Design review of a minibinder against adenylate kinase

Target, adenylate kinase from Acidobacteriota: MDVVLLGPPGAGKGTQAKRLAATFNLLHISTGDLLREEVGKGSELGQQAASYMQKGELVPDDLVAKMLVTRLHSQQGLAGCVFDGYPRTRAQAELLDGLLAELGRRVDVAVYLEVPDDEVVARLGGRRSCPSCGAVYHLRTQPPARDGVCDVCGSQLVVREDDKEEVIRQRLAVYRTHTEPLLELYGGRGVLARVPGQGTPEEVFLRLADAVRGGRER

Starting binder: GREGAIKFIMAFAKGILELSDEEMKELEEFFEKAGLNDEEFEEVFEFFIQLMEWAQDGNKEFVKEEGKEAVEYLVEKLKELEEEEKKQ

Modelled complex:
Amino acid sequence: MDVVLLGPPGAGKGTQAKRLAATFNLLHISTGDLLREEVGKGSELGQQAASYMQKGELVPDDLVAKMLVTRLHSQQGLAGCVFDGYPRTRAQAELLDGLLAELGRRVDVAVYLEVPDDEVVARLGGRRSCPSCGAVYHLRTQPPARDGVCDVCGSQLVVREDDKEEVIRQRLAVYRTHTEPLLELYGGRGVLARVPGQGTPEEVFLRLADAVRGGRER
Amino acid sequence: GREGAIKFIMAFAKGILELSDEEMKELEEFFEKAGLNDEEFEEVFEFFIQLMEWAQDGNKEFVKEEGKEAVEYLVEKLKELEEEEKKQ
């Protein structure tokens, strides 16, 4: 059983994908996981990826495909995959379909996690800045020791208003531009499930799990 | 391992974030001296992986700005740790 999880940045998609993988005995796959695997084992594919990045280039689709093939052949005892953050374009989705078809598999369900733009903006406000000393924090990677308080001077941390929301909305516009063709592709195949992303993580997970069970039964 | 992840982060920082030679040296020094435990290192690595994924989505200029600020933050945290050690 192969699942594609789609959703805007800040939707909690990565955490939900990992829960789905654990619940349904699936391999969680993202471009990050593929890179992490290849880089971690010192493979030639990992070294090639670093070479592209060092030149200011993105990891090309054919290299991601080679990493994906390697990963798909290593899934012992698992019922399939949940793909998170890949595919991101129609070309990548068609490539994934070809790779799965060679294994006698297909995408059984594509789940689109719907979150309103305003809520994504609220969720993505992860950068905090001290207006007094200029210290910067990231809630996910380097949070302050005390919530909302600068570690250096004790001032209240702020979100820089005039850059943050507009940039996040631009990211959402780019995301939706790339995602709409995917929704059309999976919708046209009858495997698309739209899931409300509002509510507690547990409520959202139950909806996602129901969508995955529905796809498995098809 | 961690060594491979650091090499990837350094390649990303040089090529995508376009860090200067001085900034690259400071980032390298951060990974050598910060004494990150496994959880802390994974959080840093995950953040750079997330930036890479956003760059793949066509947000390269935004990622460049966010990445430079994150590197500055990490380097500043190392300087704070070194000053704490001198006081002890």

All complexes were modelled, and all binding outcomes were predicted from them rather than measured.

1. Introduced into the starting binder, G15I produced a large loss in predicted binding. Gly15, in helix 1, had only grazed the target's Met53, Gln54 and Gly56, and with isoleucine there the binder could not be placed reliably. The branched side chain probably lacked room, and the starting binder remained the parent.

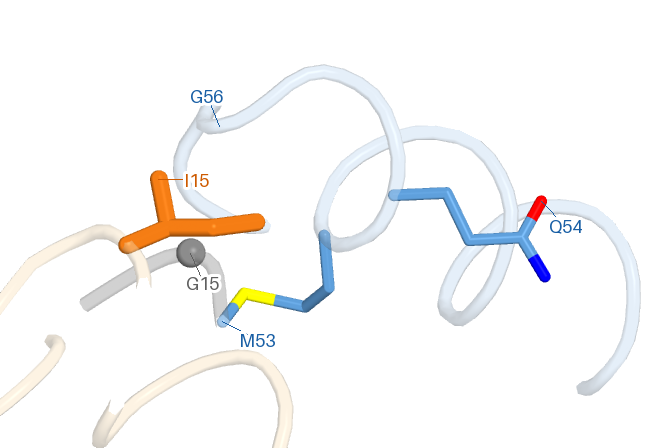
G15I, with the old residue in gray, the new one in orange, and target Met53, Gln54 and Gly56 in blue. These views use one predicted model apiece and draw its polar contacts as dashes; the text counts only contacts that most of the models share.

2. Predicted engagement of the target by the G4P mutant intensified. Gly4, early in helix 1, had brushed target Val39, whereas proline rested against target Gly42. The binder shifted, and its Gly1 lost a backbone hydrogen bond to target Gly40. Replacing a flexible glycine may have steadied the start of the helix. This mutant became the parent.

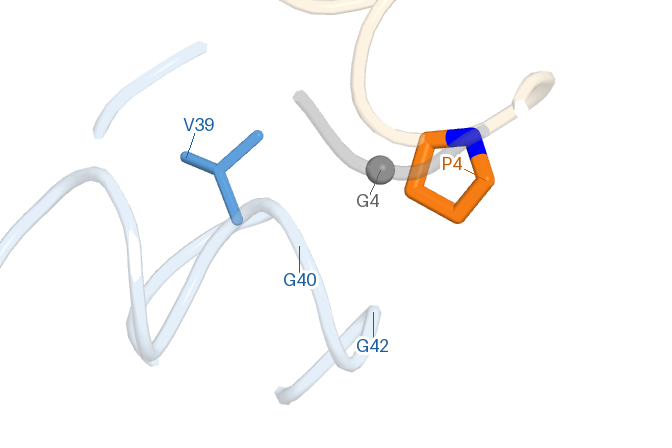
G4P beside target Val39, Gly40 and Gly42.

3. If tested, Q56K was expected to come out far behind the parent. Gln56, in helix 3, had hydrogen-bonded to target Val59 and Arg88. Lysine kept the bond to the Val59 backbone and formed a salt bridge with target Asp61, but lay close to the positive Arg88. That repulsion, with helix 1 contacts rearranged as the binder moved, may have outweighed the new pairing. The parent was retained.

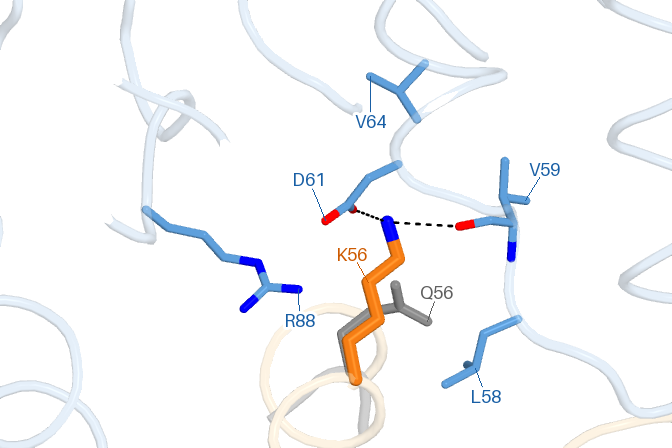
Q56K near target Val59, Asp61 and Arg88, with the old binder laid onto the new pose.

4. Taken alone, E42D was predicted to bind about as tightly as the parent and was not kept. The shorter aspartate gave up the salt bridge from Glu42, in helix 3, to target Arg36. That pairing seemed dispensable, perhaps because binder Glu46 could also reach the arginine.

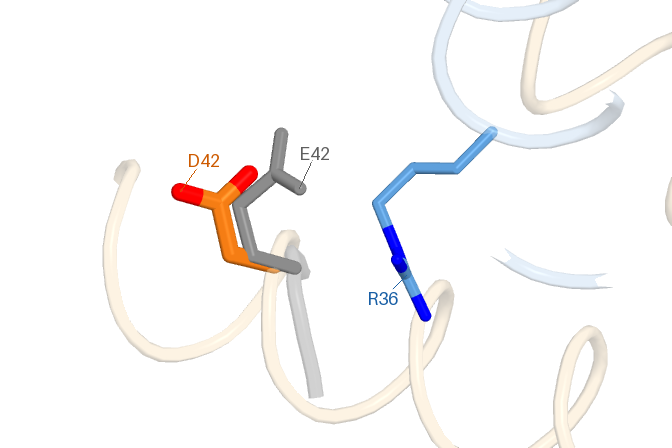
E42D beside target Arg36.

5. The P4S mutation was roughly neutral with respect to predicted affinity. Serine only skimmed target Val39 and Gly42, but binder Gly1 regained its hydrogen bond to target Gly40. The earlier gain may therefore have owed more to removing glycine than to proline's packing. Pro4 stayed.

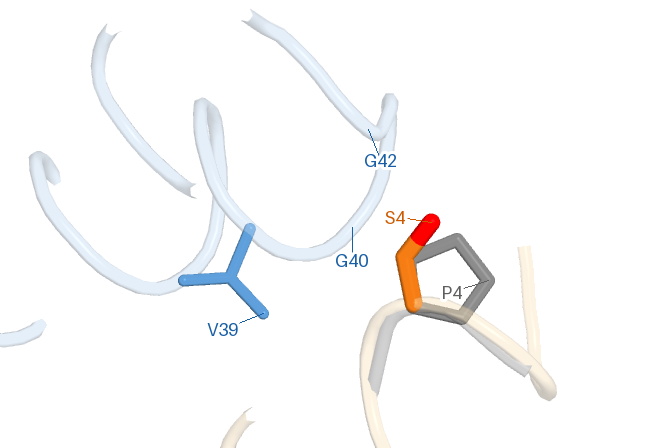
P4S beside target Val39, Gly40 and Gly42.

6. Following A5N, predicted binding was reduced. Both residues made only glancing contact from helix 1, near target Val39. The binder shifted, losing contacts that included its Phe45 with target Val39 and its Glu66 with target Arg160. Local contacts did not explain this, though asparagine's weaker helix preference may have contributed. Ala5 stayed.

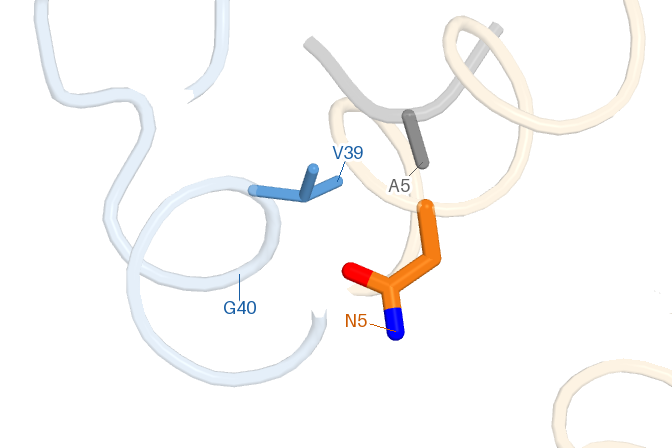
A5N beside target Val39 and Gly40.

7. Introduced into the parent, A55K produced a large loss in modelled binding and was discarded. Ala55, in helix 3, had lightly touched target Leu58, while lysine pressed against it and the binder moved. A long, charged side chain was probably hard to accommodate beside that hydrophobic residue.

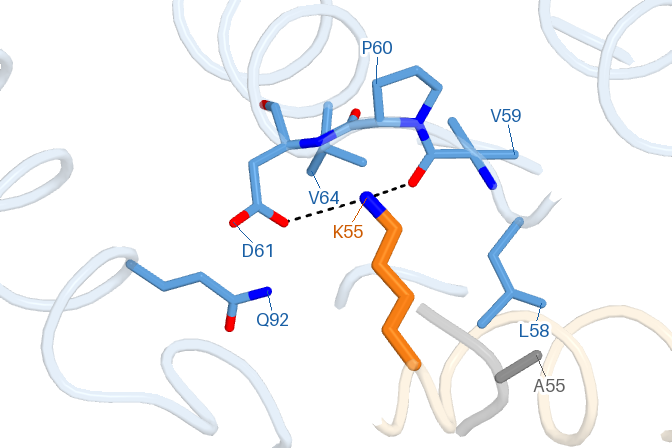
A55K near target Leu58, Val59 and Asp61, with the old binder laid onto the new pose.

8. Modelled engagement by the E46D/I49V/N59F mutant intensified, and it became the parent. In helix 3, Asp46 preserved the salt bridge to target Arg36, and Val49 kept contact with target Gly32 but not Leu35. Loop residue Asn59 had scarcely reached target Arg171, whereas phenylalanine lay against the target's Pro9, Leu124, Ile168, Arg171 and Leu172. The binder shifted, and its Asp57 lost a salt bridge to target Arg88. Covering that largely nonpolar patch was a plausible source of the gain, but no mutation was tested separately.

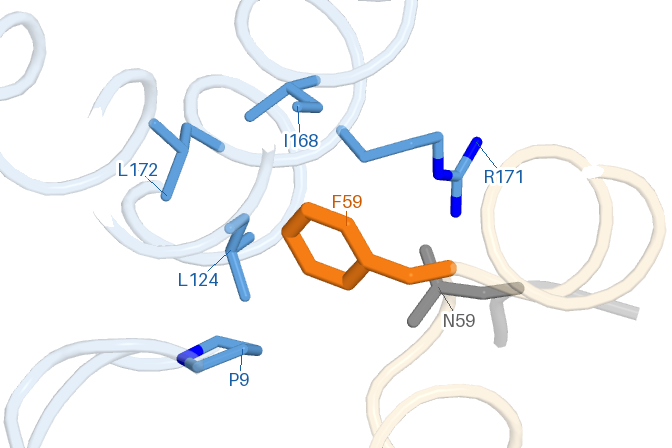
N59F among target Pro9, Leu124, Ile168, Arg171 and Leu172.

9. If tested, E69A was expected to fall behind the parent. Glu69, in helix 4, had formed salt bridges with target Arg127 and Lys164, and alanine merely brushed target Thr141. Losing those charge pairs apparently cost more than was recovered when binder Asp57 rejoined target Arg88. Glu69 stayed.

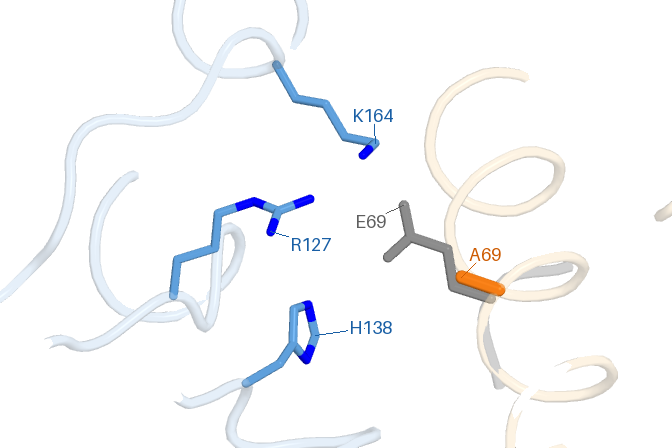
E69A near target Arg127, His138 and Lys164.

10. Taken alone on the current parent, Q56K was predicted to tighten binding. Lysine again kept glutamine's contact with target Leu58 and hydrogen bond to the Val59 backbone, and added a salt bridge to target Asp61. Unlike in mutant 3, it avoided close approach to the charge of target Arg88. The binder also shifted so that its Phe8 reached target Ala49 and Val59. The three intervening mutations may have allowed a placement that suited lysine. This mutant became the parent.

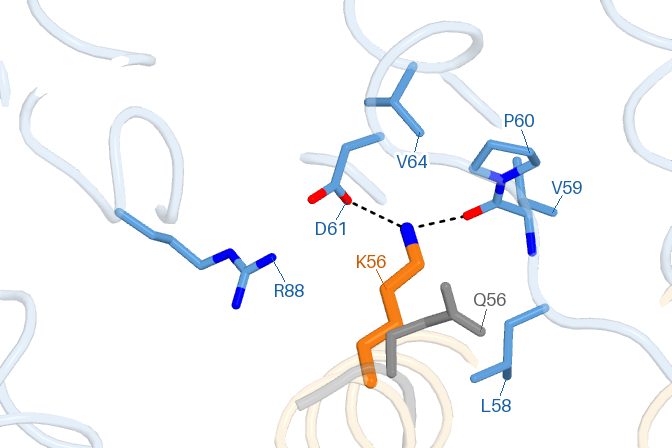
Q56K near target Leu58, Val59, Asp61 and Arg88, with the old binder laid onto the new pose.

11. The F8M/E42K/F59W combination sharply reduced predicted affinity and was dropped. In helix 1, Met8 kept phenylalanine's contacts with target Leu35, Val39 and Met53 but lost Ala49, Ala50 and Val59. Binder Lys42 replaced a salt bridge to target Arg36 with a like-charge pairing. Binder Trp59 still met target Arg171, but lay toward Pro9 and Leu124 rather than Val167 and Val174, where the parent's phenylalanine sat. Any of the three could have contributed.

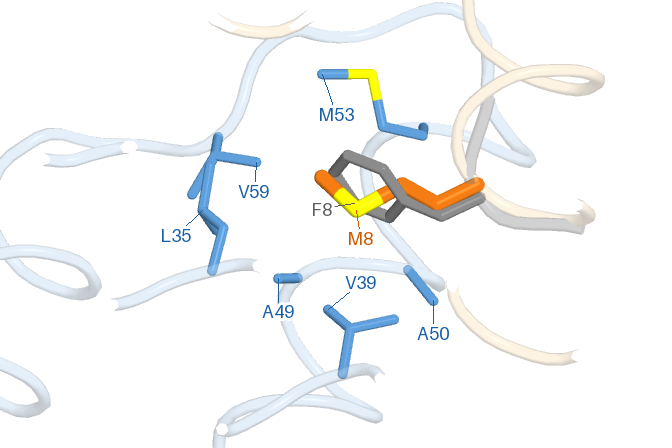
F8M among target Leu35, Val39, Ala49, Ala50, Met53 and Val59.

12. Following F8M alone, predicted binding was greatly reduced. Methionine held only target Leu35 and Val39, and binder Met52 lost its packing against target Leu35 and Val59. A flexible chain apparently could not fill this hydrophobic patch as the aromatic ring had. That could account for the previous loss, without showing that the other two mutations were harmless. Phe8 stayed.

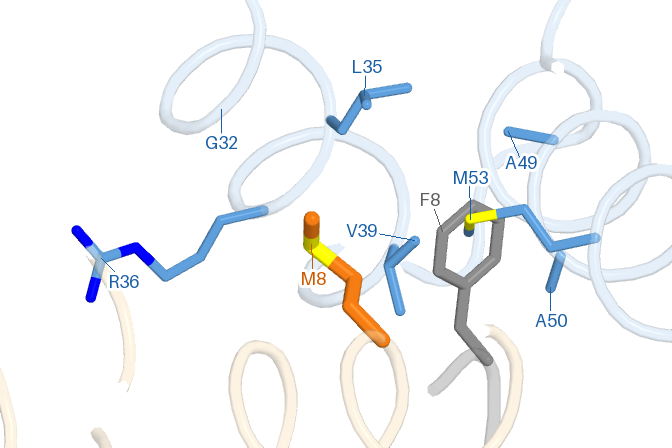
F8M near target Leu35, Arg36, Val39, Ala50 and Met53.

13. Introduced into the parent, V49I/F59N/E66L produced a large loss in computed binding and was set aside. Binder Val49 had by now contacted target Thr31, Gly32 and Leu35, but isoleucine met only Gly32. Asparagine gave up the loop's packing against target Val167, Gln170, Arg171 and Val174, and Leu66 removed a helix 4 salt bridge to target Lys164. The binder moved, and its Glu53 parted from target Arg88. The result was consistent with a role for Phe59 but did not isolate it.

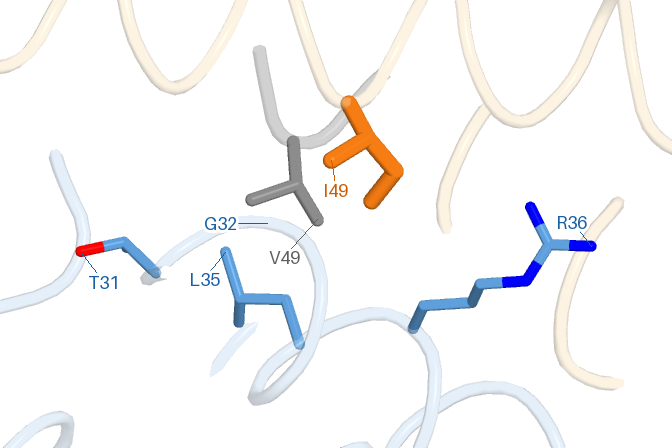
V49I beside target Thr31, Gly32, Leu35 and Arg36.

14. Predicted engagement by the F8G mutant waned markedly, and the parent was retained. Glycine left only a faint touch on target Met53 where the ring had spanned the hydrophobic patch. Binder Asp46 and Asp57 also lost salt bridges to target Lys18 and Arg171, respectively, suggesting that Phe8 helped seat distant parts of the interface.

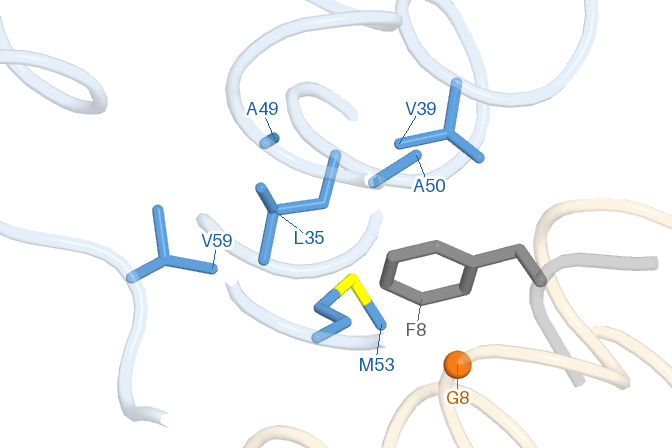
F8G among target Leu35, Val39, Ala49, Ala50, Met53 and Val59.

15. If tested, A5R/F12M/F45L was expected to finish far behind the parent. In helix 1, Arg5 brought positive charge near target Arg36, and Met12 loosened the contact phenylalanine had made with target Met53. In helix 3, Leu45 kept target Arg36 but lost Gly32 and Leu35, and the binder shifted. Repulsion and reduced aromatic packing were both plausible causes that could not be separated. None of these mutations was kept.

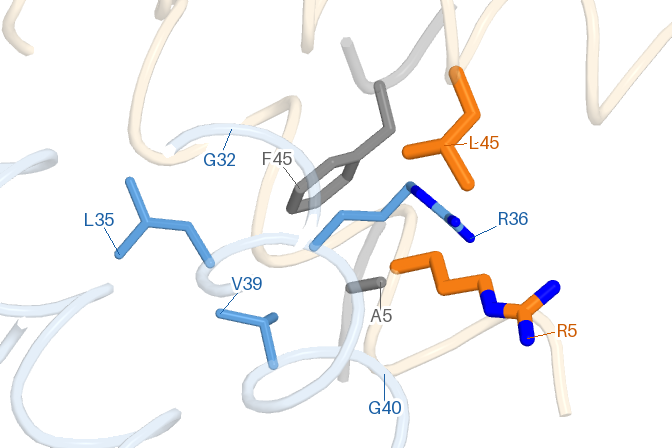
F45L and A5R near target Gly32, Leu35, Arg36, Val39 and Gly40.

The best design was mutant 10, carrying G4P/E46D/I49V/Q56K/N59F. It was predicted to bind far better than the starting binder, with a confidently modelled interface.

Final binder: GREPAIKFIMAFAKGILELSDEEMKELEEFFEKAGLNDEEFEEVFDFFVQLMEWAKDGFKEFVKEEGKEAVEYLVEKLKELEEEEKKQ

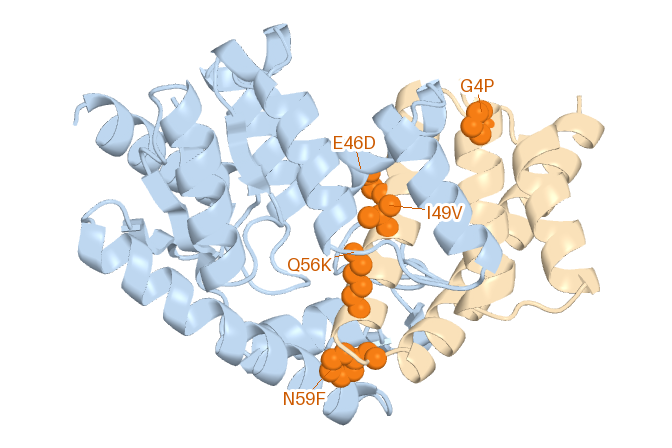
The final complex, with the target in pale blue, the binder in pale orange, and side chains that differ from the start as orange spheres.

The predictions favored a binder that covered two largely nonpolar target patches. At the one around Leu35, Val39 and Met53, phenylalanine at binder position 8 was the clearest requirement, accompanied by binder Phe12, Phe45, Val49 and Met52. The other, around target Pro9, Val167 and Arg171, took the binder's aromatic Trp54 and Phe59. Of these residues, only Phe8 was tested individually.

Around that packing, the models favored complementary charge. Binder Asp46 faced target Lys18 and Arg36, binder Glu53 and Asp57 faced target Arg88, and binder Glu66 and Glu69 faced target Lys164. Lysine at binder position 56 paired with target Asp61, but helped only in the background where its charge stayed clear of Arg88. Proline or serine suited position 4. The predictions argued against shrinking Phe8, removing the charge of Glu69, placing asparagine at position 5, adding bulk at Gly15 or Ala55 and, less certainly, bringing positive side chains near target Arg36.